# Design review of a nanobody against an Ideonella helix-hairpin-helix protein

The target is a helix-hairpin-helix domain-containing protein from Ideonella.

Target sequence: MKRRHWLVGCLACPVALCAAEATLEVNQANQAELEMLPGVGPALSEAILAERRRGGPFPDWRALQRRVKGLGPATARRLSQAGLRVNGVAY

Starting nanobody, numbered sequentially along its chain: EVQLVESGGGLVQAGGSLRLSCVASGIGANIDYMAWYRQPPGNERDWVATIEDDATLYADSVKGRFTVSRDNAKNTLYLQMNSLEPEDTATYYCWDIENKIWGQGTLVTVSS

Predicted structure:
């Protein structure tokens, strides 16, 4: 097995759902992927998806936090540290 | 109450251009956080473009051809549509993200 092809991650999981090398784009994430983030339950994941459907993709973190309740600065930092991105950009 | 009225739609040949307008009116109306959607005949509404403050974002299908802008003095949002293709045929709606209000729509038909 070529360990150099696996820099980080969970061997039992899809690469997109693992560790620090895996990021999650908020504009493409499904509900299951969002809920794998720390502190994201069904209420927050549903709010993100509803606002994404209603108002379109989020252009930046400010838009995400403005449109979705519960995404204060501390939560945004925690989610970004866990891999969440808005158009590839960390908080 | 805020109201949105779209205009500028019409019939245009492929390769042509149109500019749509969306005028926001009413107490508290502004155009700071807006989006354009379109509904092709027989289909659901699809996101086209977003402008939130100075940040803009476009659907891949229109990127490079469509430009969103605003005139704050007139409380008017614009969508400049260039290099139009038959698949751009739809009713175009502006959407107020904060107030969650749709306009009535303006029909764009692109003939081949």
């Amino acid at each position: 097995m070529k360990r150099r092809h696996w820099l980080v991650g969970c061997l039992a999981c899809p690469v997109a759902l693992c560790a620090a090398e895996a990021t999650l784009e908020v504009n493409q994430a499904n509900q299951a992927e969002l809920e794998m983030l720390p502190g994201v339950g069904p209420a927050l994941s549903e709010a993100i998806l509803a606002e994404r459907r209603r108002g379109g993709p989020f252009p930046d973190w400010r838009a995400l936090q403005r449109r979705v309740k519960g995404l204060g600065p501390a939560t945004a930092r925690r989610l970004s540290q866990a891999g969440l991105r808005v158009n590839g950009v960390a908080y | 109450e805020v109201q949105l009225v779209e205009s500028g739609g019409g019939l245009v040949q492929a390769g042509g251009s149109l500019r749509l307008s969306c005028v926001a009116s009413g107490i508290g109306a502004n155009i700071d956080y807006m989006a354009w959607y379109r509904q092709p005949p027989g289909n659901e509404r699809d996101w086209v473009a977003t402008i939130e403050d100075d940040a803009t974002l476009y659907a891949d299908s229109v990127k490079g051809r469509f430009t969103v802008s605003r005139d704050n003095a007139k409380n008017t949002l614009y969508l400049q549509m260039n290099s139009l293709e038959p698949e751009d045929t739809a009713t175009y709606y502006c959407w107020d993200i904060e107030n969650k209000i749709w306009g009535q729509g303006t029909l764009v038909t692109v003939s081949s």

Every structure and binding outcome described here is predicted by computation, and none is measured.

## CDR3 and CDR1 at the target's arginines

The first variant combines p.Ile97Gln and p.Glu98Trp in the binder's CDR3, where Ile97 rests against target Arg67 and Glu98 grazes target Arg66. Predicted binding is weaker, so the starting design remains the reference. The variant has no reliable pose, and the effects of losing a hydrophobic side chain and an acid cannot be separated.

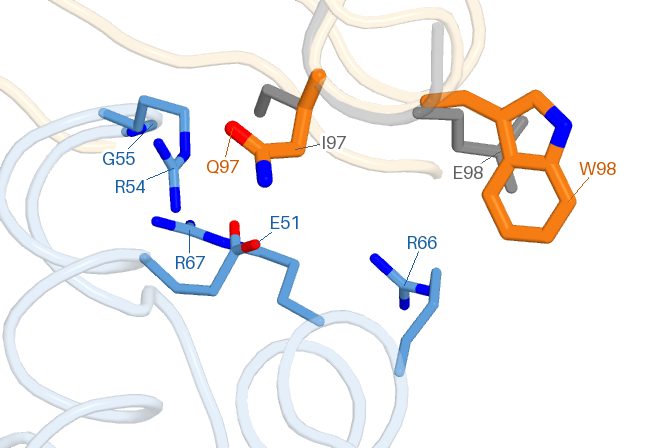
Mutations p.Ile97Gln and p.Glu98Trp are overlaid on the reference pose near target Arg54, Arg66 and Arg67, with old side chains gray, new ones orange and target residues blue. Throughout, dashed lines are the polar contacts of just the one model drawn; a bond that most other predictions lack is treated as absent in the text.

The mutation p.Lys100Asn replaces a CDR3 lysine that lies against target Arg54, positive charge beside positive charge. The result is weaker predicted binding. Removing a repulsion would ordinarily seem helpful, and with no dependable placement for the variant, the contacts offer no explanation.

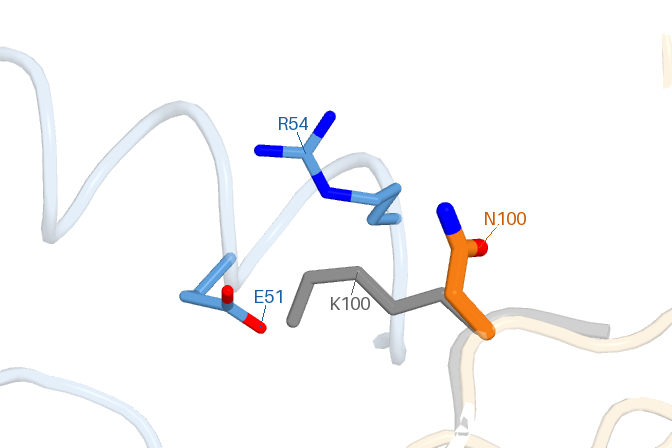
An overlay on the reference pose shows p.Lys100Asn near target Glu51 and Arg54.

Next, p.Tyr33Leu in CDR1 accompanies p.Ile97Thr. Binder Tyr33 leans on target Arg66, as Ile97 does on target Arg67. This pair weakens predicted binding and leaves the pose uncertain. The smaller replacements may cover the long arginine side chains less well, though neither mutation is tested alone.

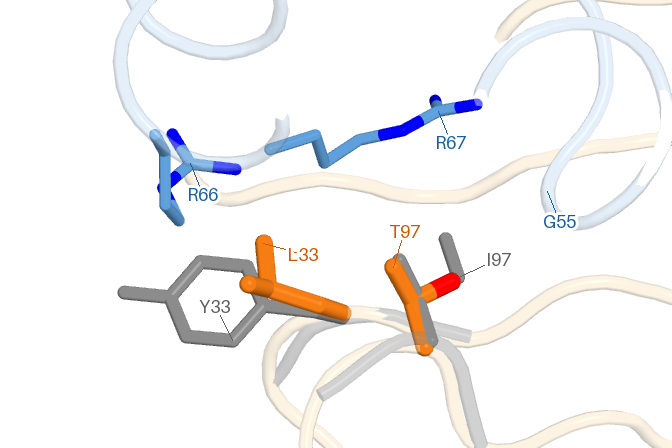
Mutations p.Tyr33Leu and p.Ile97Thr are laid onto the reference pose beside target Arg66 and Arg67.

In CDR3, p.Trp95Tyr changes a tryptophan that sits against target Arg54 and hydrogen-bonds to its backbone. Predicted binding is much stronger, and this variant becomes the reference. Tyr95 makes a hydrogen bond to target Arg54, and binder Ile97 gains a backbone hydrogen bond with the same residue. In the binder's CDR2, Asp53 forms a salt bridge with target Arg62 and Ala55 meets target Asp60. The smaller ring plausibly keeps a polar link to the arginine while letting both loops settle closer.

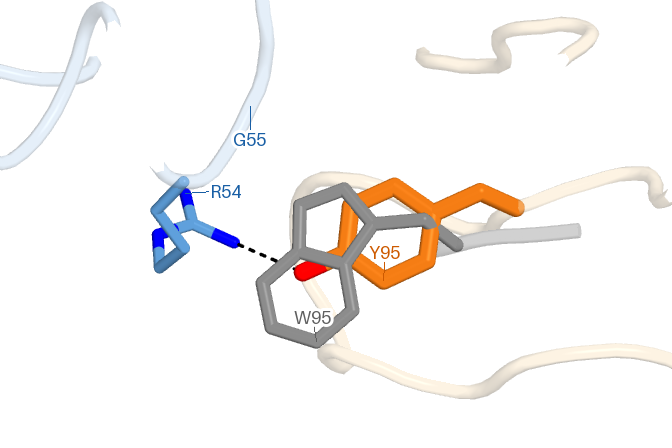
Mutation p.Trp95Tyr is shown with target Arg54 and Gly55.

With p.Ile97Tyr, a ring replaces the isoleucine that contacts target Arg67 and now shares a backbone hydrogen bond with target Arg54. Predicted binding becomes much weaker. No trustworthy pose emerges, but one possibility is that tyrosine is too bulky for the space between these arginines.

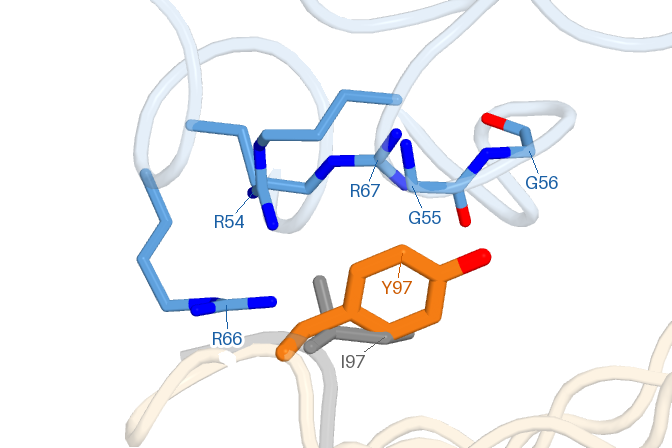
Mutation p.Ile97Tyr is superimposed on the reference pose among target Arg54, Gly55, Arg66 and Arg67.

The mutation p.Tyr95Thr keeps a hydroxyl at the binder position that hydrogen-bonds to target Arg54, on a shorter side chain. The variant is predicted to bind much more weakly. Thr95 only brushes the arginine, and binder Ala55 leaves target Asp60. Binder Trp47 and Ile97 gain contacts with target Gly56 and Gly55, respectively, and binder Lys100 forms a salt bridge with target Glu51. These gains apparently cannot make up for the reach of tyrosine.

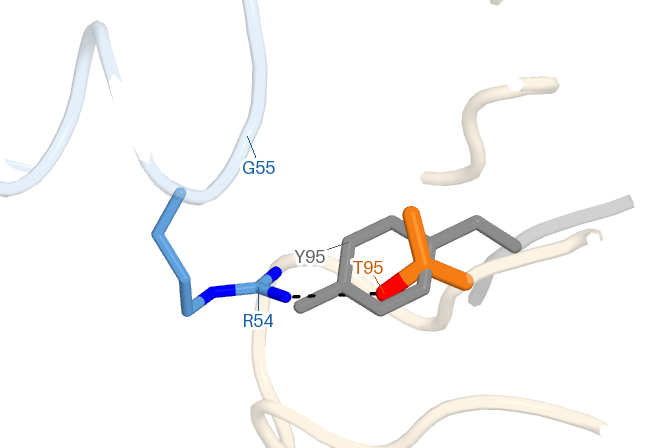
Target Arg54 and Gly55 appear beside p.Tyr95Thr.

In CDR1, p.Tyr33Ser removes the ring that lies against target Arg66. Much weaker predicted binding follows, and the binder cannot be placed with confidence. An aromatic face is a good partner for arginine's flat, charged end, and serine probably offers too little surface to replace it.

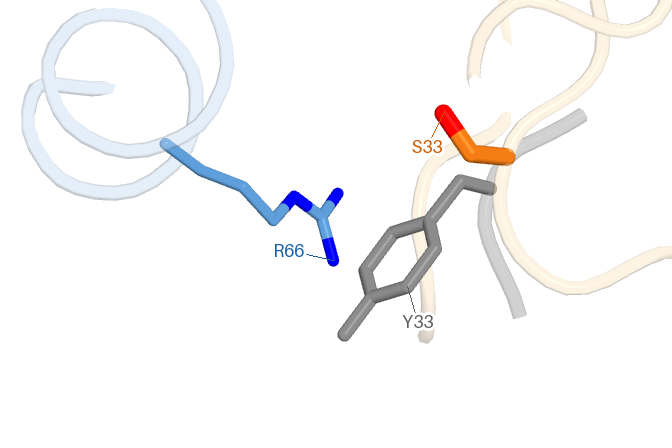
Mutation p.Tyr33Ser is shown with target Arg66.

Another variant pairs p.Leu57Met in CDR2 with p.Tyr95Asn. Binder Leu57 covers target Pro57 and Pro59, while Tyr95 bonds to target Arg54. Together they make predicted binding much weaker. Met57 keeps both prolines and also reaches target Asn87, but Asn95 has no lasting target contact and binder Ala55 loses target Asp60. The contacts suggest position 95 as the cause, although methionine's effect is not isolated.

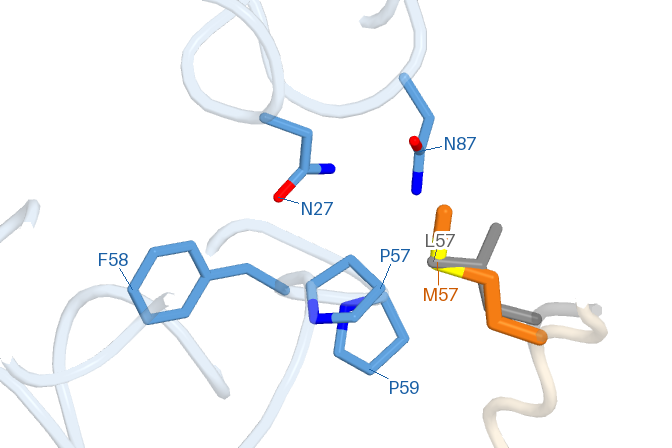
Mutation p.Leu57Met is shown near target Pro57, Pro59 and Asn87.

The mutation p.Tyr95Pro puts proline in place of the tyrosine bonded to target Arg54. Predicted binding is far weaker than for the reference, with no settled pose. Proline's side chain cannot make that hydrogen bond, and its constrained backbone may also distort the base of CDR3.

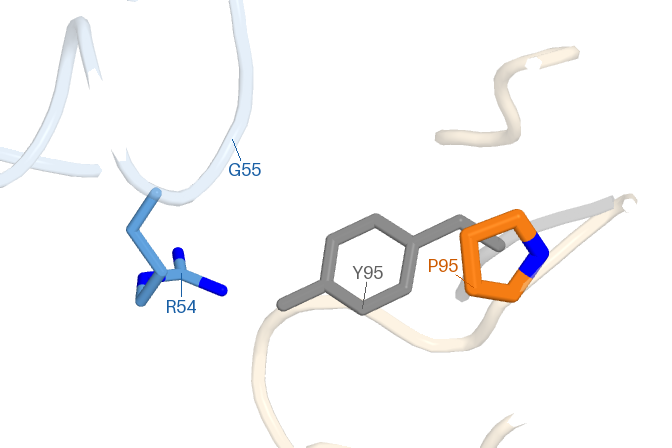
An overlay on the reference pose places p.Tyr95Pro by target Arg54 and Gly55.

The mutation p.Lys100Asn is now made in the Tyr95 background, where binder Lys100 still lies against the like-charged target Arg54. Predicted binding is stronger, and the reference now carries both Tyr95 and Asn100. The asparagine makes only glancing contact with the arginine, so relief of charge repulsion is a reasonable inference. It cannot be the whole explanation, because the same mutation weakens predicted binding alongside Trp95. Perhaps the lysine's packing becomes dispensable only once Tyr95 secures this region.

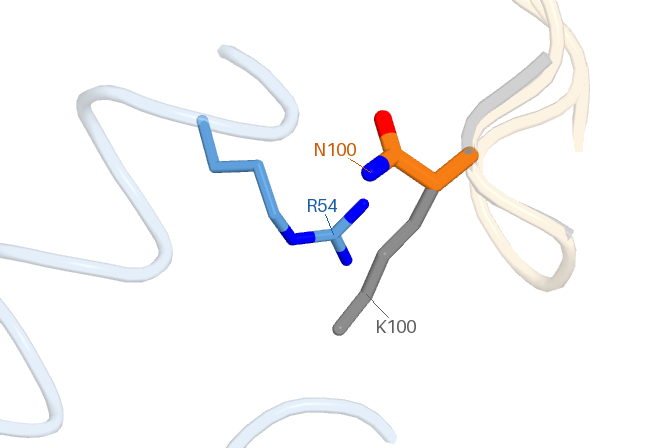
Mutation p.Lys100Asn is shown beside target Arg54.

With p.Tyr33Asp, an acid replaces the CDR1 ring resting on target Arg66. This makes predicted binding much weaker, even though Asp33 forms a salt bridge with that arginine. Taken with the serine variant, the result suggests that this position needs tyrosine's broad surface more than a complementary charge.

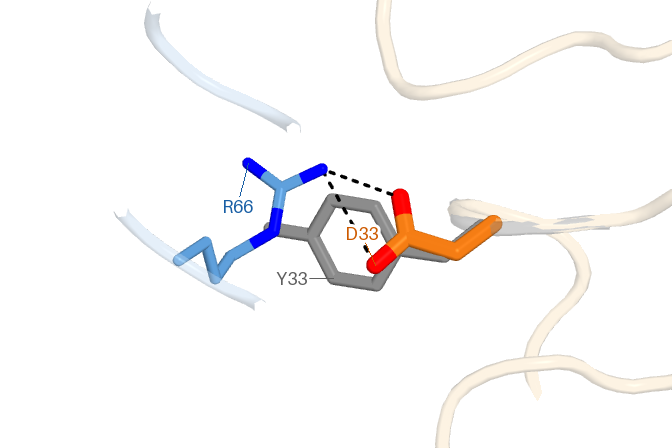
Target Arg66 is drawn next to p.Tyr33Asp.

The CDR3 mutations p.Ile97Ala and p.Asn100Gln come together. Ile97 touches target Arg67 and has a backbone hydrogen bond with target Arg54, which Asn100 just skims. Predicted binding is much weaker for the pair, and its pose is unresolved. Alanine may leave a packing gap, but the longer glutamine could also contribute.

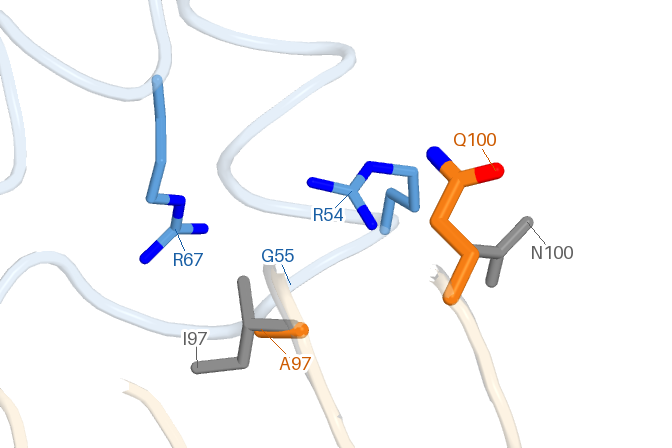
Mutations p.Ile97Ala and p.Asn100Gln are overlaid on the reference pose near target Arg54, Gly55 and Arg67.

## CDR2 and CDR3 around the proline loop and adjoining helix

One variant joins p.Ala55Gly in CDR2 to p.Ile97Thr. Binder Ala55 nestles against target Pro59 and Asp60, while Ile97 links target Arg54 and Arg67. The outcome is much weaker predicted binding, without a reliable pose. Both mutations remove nonpolar surface, and glycine may loosen its loop, so either could be responsible.

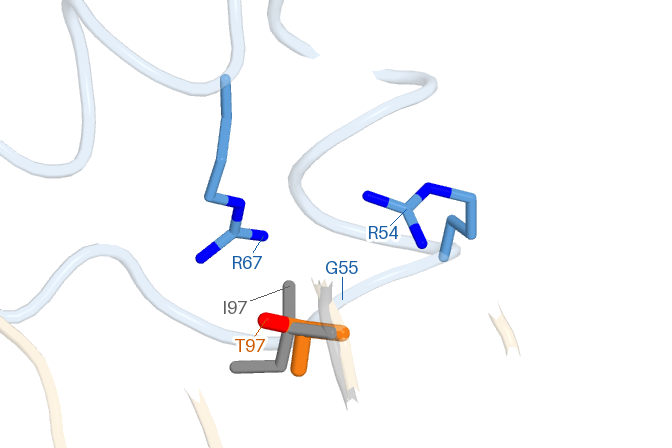
Mutation p.Ile97Thr is laid onto the reference pose with target Arg54, Gly55 and Arg67.

The mutation p.Glu52Pro changes a CDR2 glutamate that lies along target Pro59 and forms salt bridges with target Arg66 and Arg67. Predicted binding weakens sharply. The complex has no convincing arrangement, and the cause could be the lost charge, a backbone distorted by proline, or both.

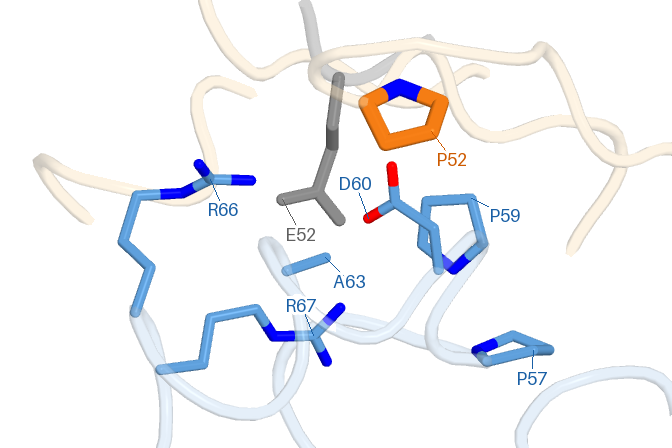
An overlay on the reference pose shows p.Glu52Pro near target Pro59, Ala63, Arg66 and Arg67.

Combining p.Glu52Gln with p.Tyr95Leu neutralizes the acid paired with target Arg66 and Arg67 and removes the tyrosine bonded to target Arg54. This variant has much weaker predicted binding. Gln52 stays against target Pro59 but makes neither salt bridge, and Leu95 scarcely reaches target Arg54 and Gly55. Binder Asp53 loses a salt bridge that it makes with target Arg66 in the reference, and binder Ala55 parts from target Asp60. In the binder's framework, Tyr37 gains a hydrogen bond to the backbone of target Arg54 and Trp47 meets target Gly56. The lost polar links probably outweigh these gains, though each mutation's share is unknown.

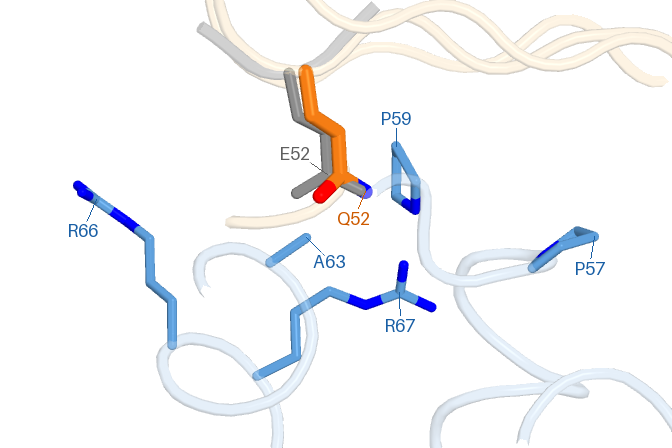
Mutation p.Glu52Gln is shown with target Pro59, Arg66 and Arg67.

The pair p.Asp53Ser and p.Ile97Phe alters the CDR2 acid that bridges to target Arg62 and Arg66, along with the CDR3 isoleucine that contacts target Arg54 and Arg67. Predicted binding is far weaker, and the pose is uncertain. Lost charge pairing and crowding by the ring are both plausible, the latter in keeping with p.Ile97Tyr.

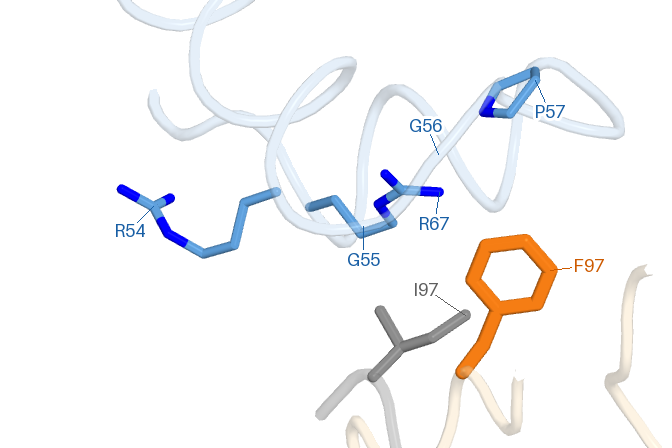
Mutation p.Ile97Phe appears among target Arg54, Gly55, Gly56 and Arg67.

Two acids change length with p.Asp54Glu in CDR2 and p.Glu98Asp in CDR3. Neither binder residue has a persistent target contact in the reference. Predicted binding is stronger, and both mutations pass into the new reference. Glu54 still has no steady partner, whereas Asp98 forms a salt bridge with target Arg66, and binder Asp53 gives up its own bridge to that residue. The shorter acid at 98 may be better placed to meet the arginine, but neither mutation can be credited alone.

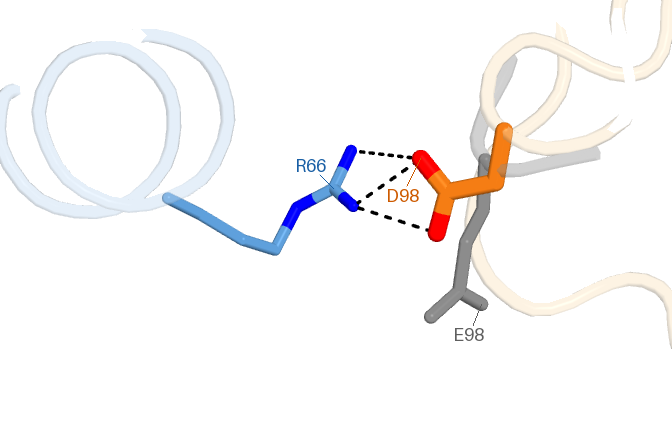
Mutation p.Glu98Asp is shown beside target Arg66.

In CDR2, p.Leu57Lys puts a positive charge where the binder's leucine touches target Pro57, Pro59 and Asn87. Predicted binding is much weaker, and no dependable pose is found. Lysine probably suits the nonpolar proline rings poorly, and it adds positive charge facing a site already rich in arginine.

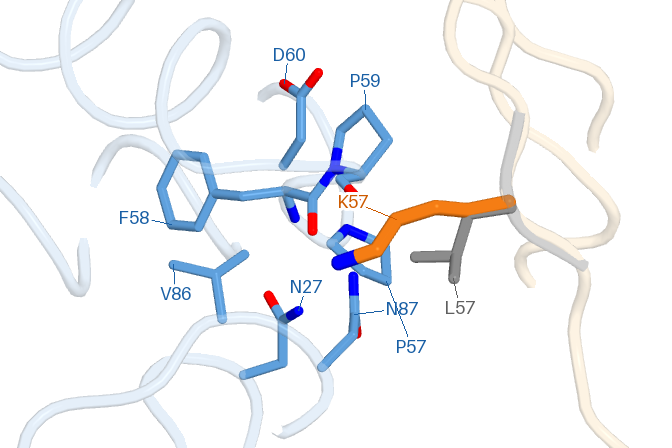
Mutation p.Leu57Lys is superimposed on the reference pose near target Pro57, Pro59 and Asn87.

## The interface as a whole

The best design carries p.Asp54Glu, p.Trp95Tyr, p.Glu98Asp and p.Lys100Asn. Its predicted binding is much stronger than that of the starting nanobody, and its interface is modelled with confidence.

Final sequence: EVQLVESGGGLVQAGGSLRLSCVASGIGANIDYMAWYRQPPGNERDWVATIEDEATLYADSVKGRFTVSRDNAKNTLYLQMNSLEPEDTATYYCYDIDNNIWGQGTLVTVSS

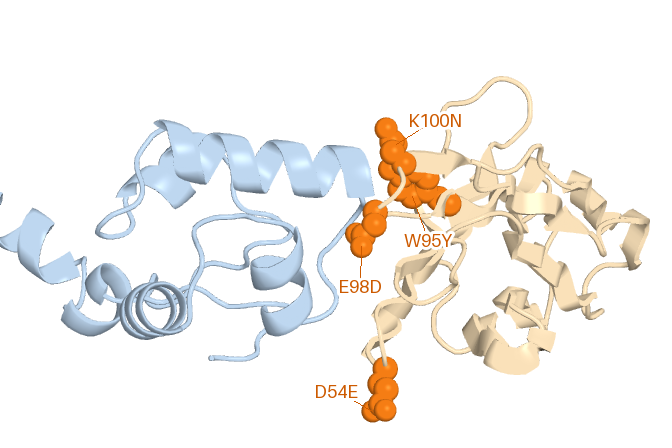
The whole final complex is shown with the target pale blue, the binder pale orange and the side chains that differ from the start as orange spheres.

At target Arg54, the predictions favor tyrosine at binder position 95, where it hydrogen-bonds to the arginine, including its backbone. They also favor keeping binder Ile97, which has a backbone hydrogen bond with target Arg54 and rests on target Arg67. Every variant that replaces it has weaker predicted binding, although only tyrosine is tested alone. Neutral asparagine is preferred to lysine at binder position 100 when Tyr95 is present, but not with Trp95.

Along the helix bearing target Arg62, Arg66 and Arg67, the favored arrangement is a ring at binder Tyr33 together with the acids Glu52, Asp53 and Asp98. The evidence for the last two comes from contacts and paired mutations. Over target Pro57 and Pro59, the models favor largely nonpolar cover from binder Ala55 and Leu57, supported by Trp47 and Thr50, which are never varied.

The predictions argue against shrinking binder Tyr33 or Tyr95, putting a ring at 97, introducing proline at 52 or 95, and placing lysine at 57. This arginine-rich site appears to want acids around its aromatic and aliphatic contacts, with those contacts left intact.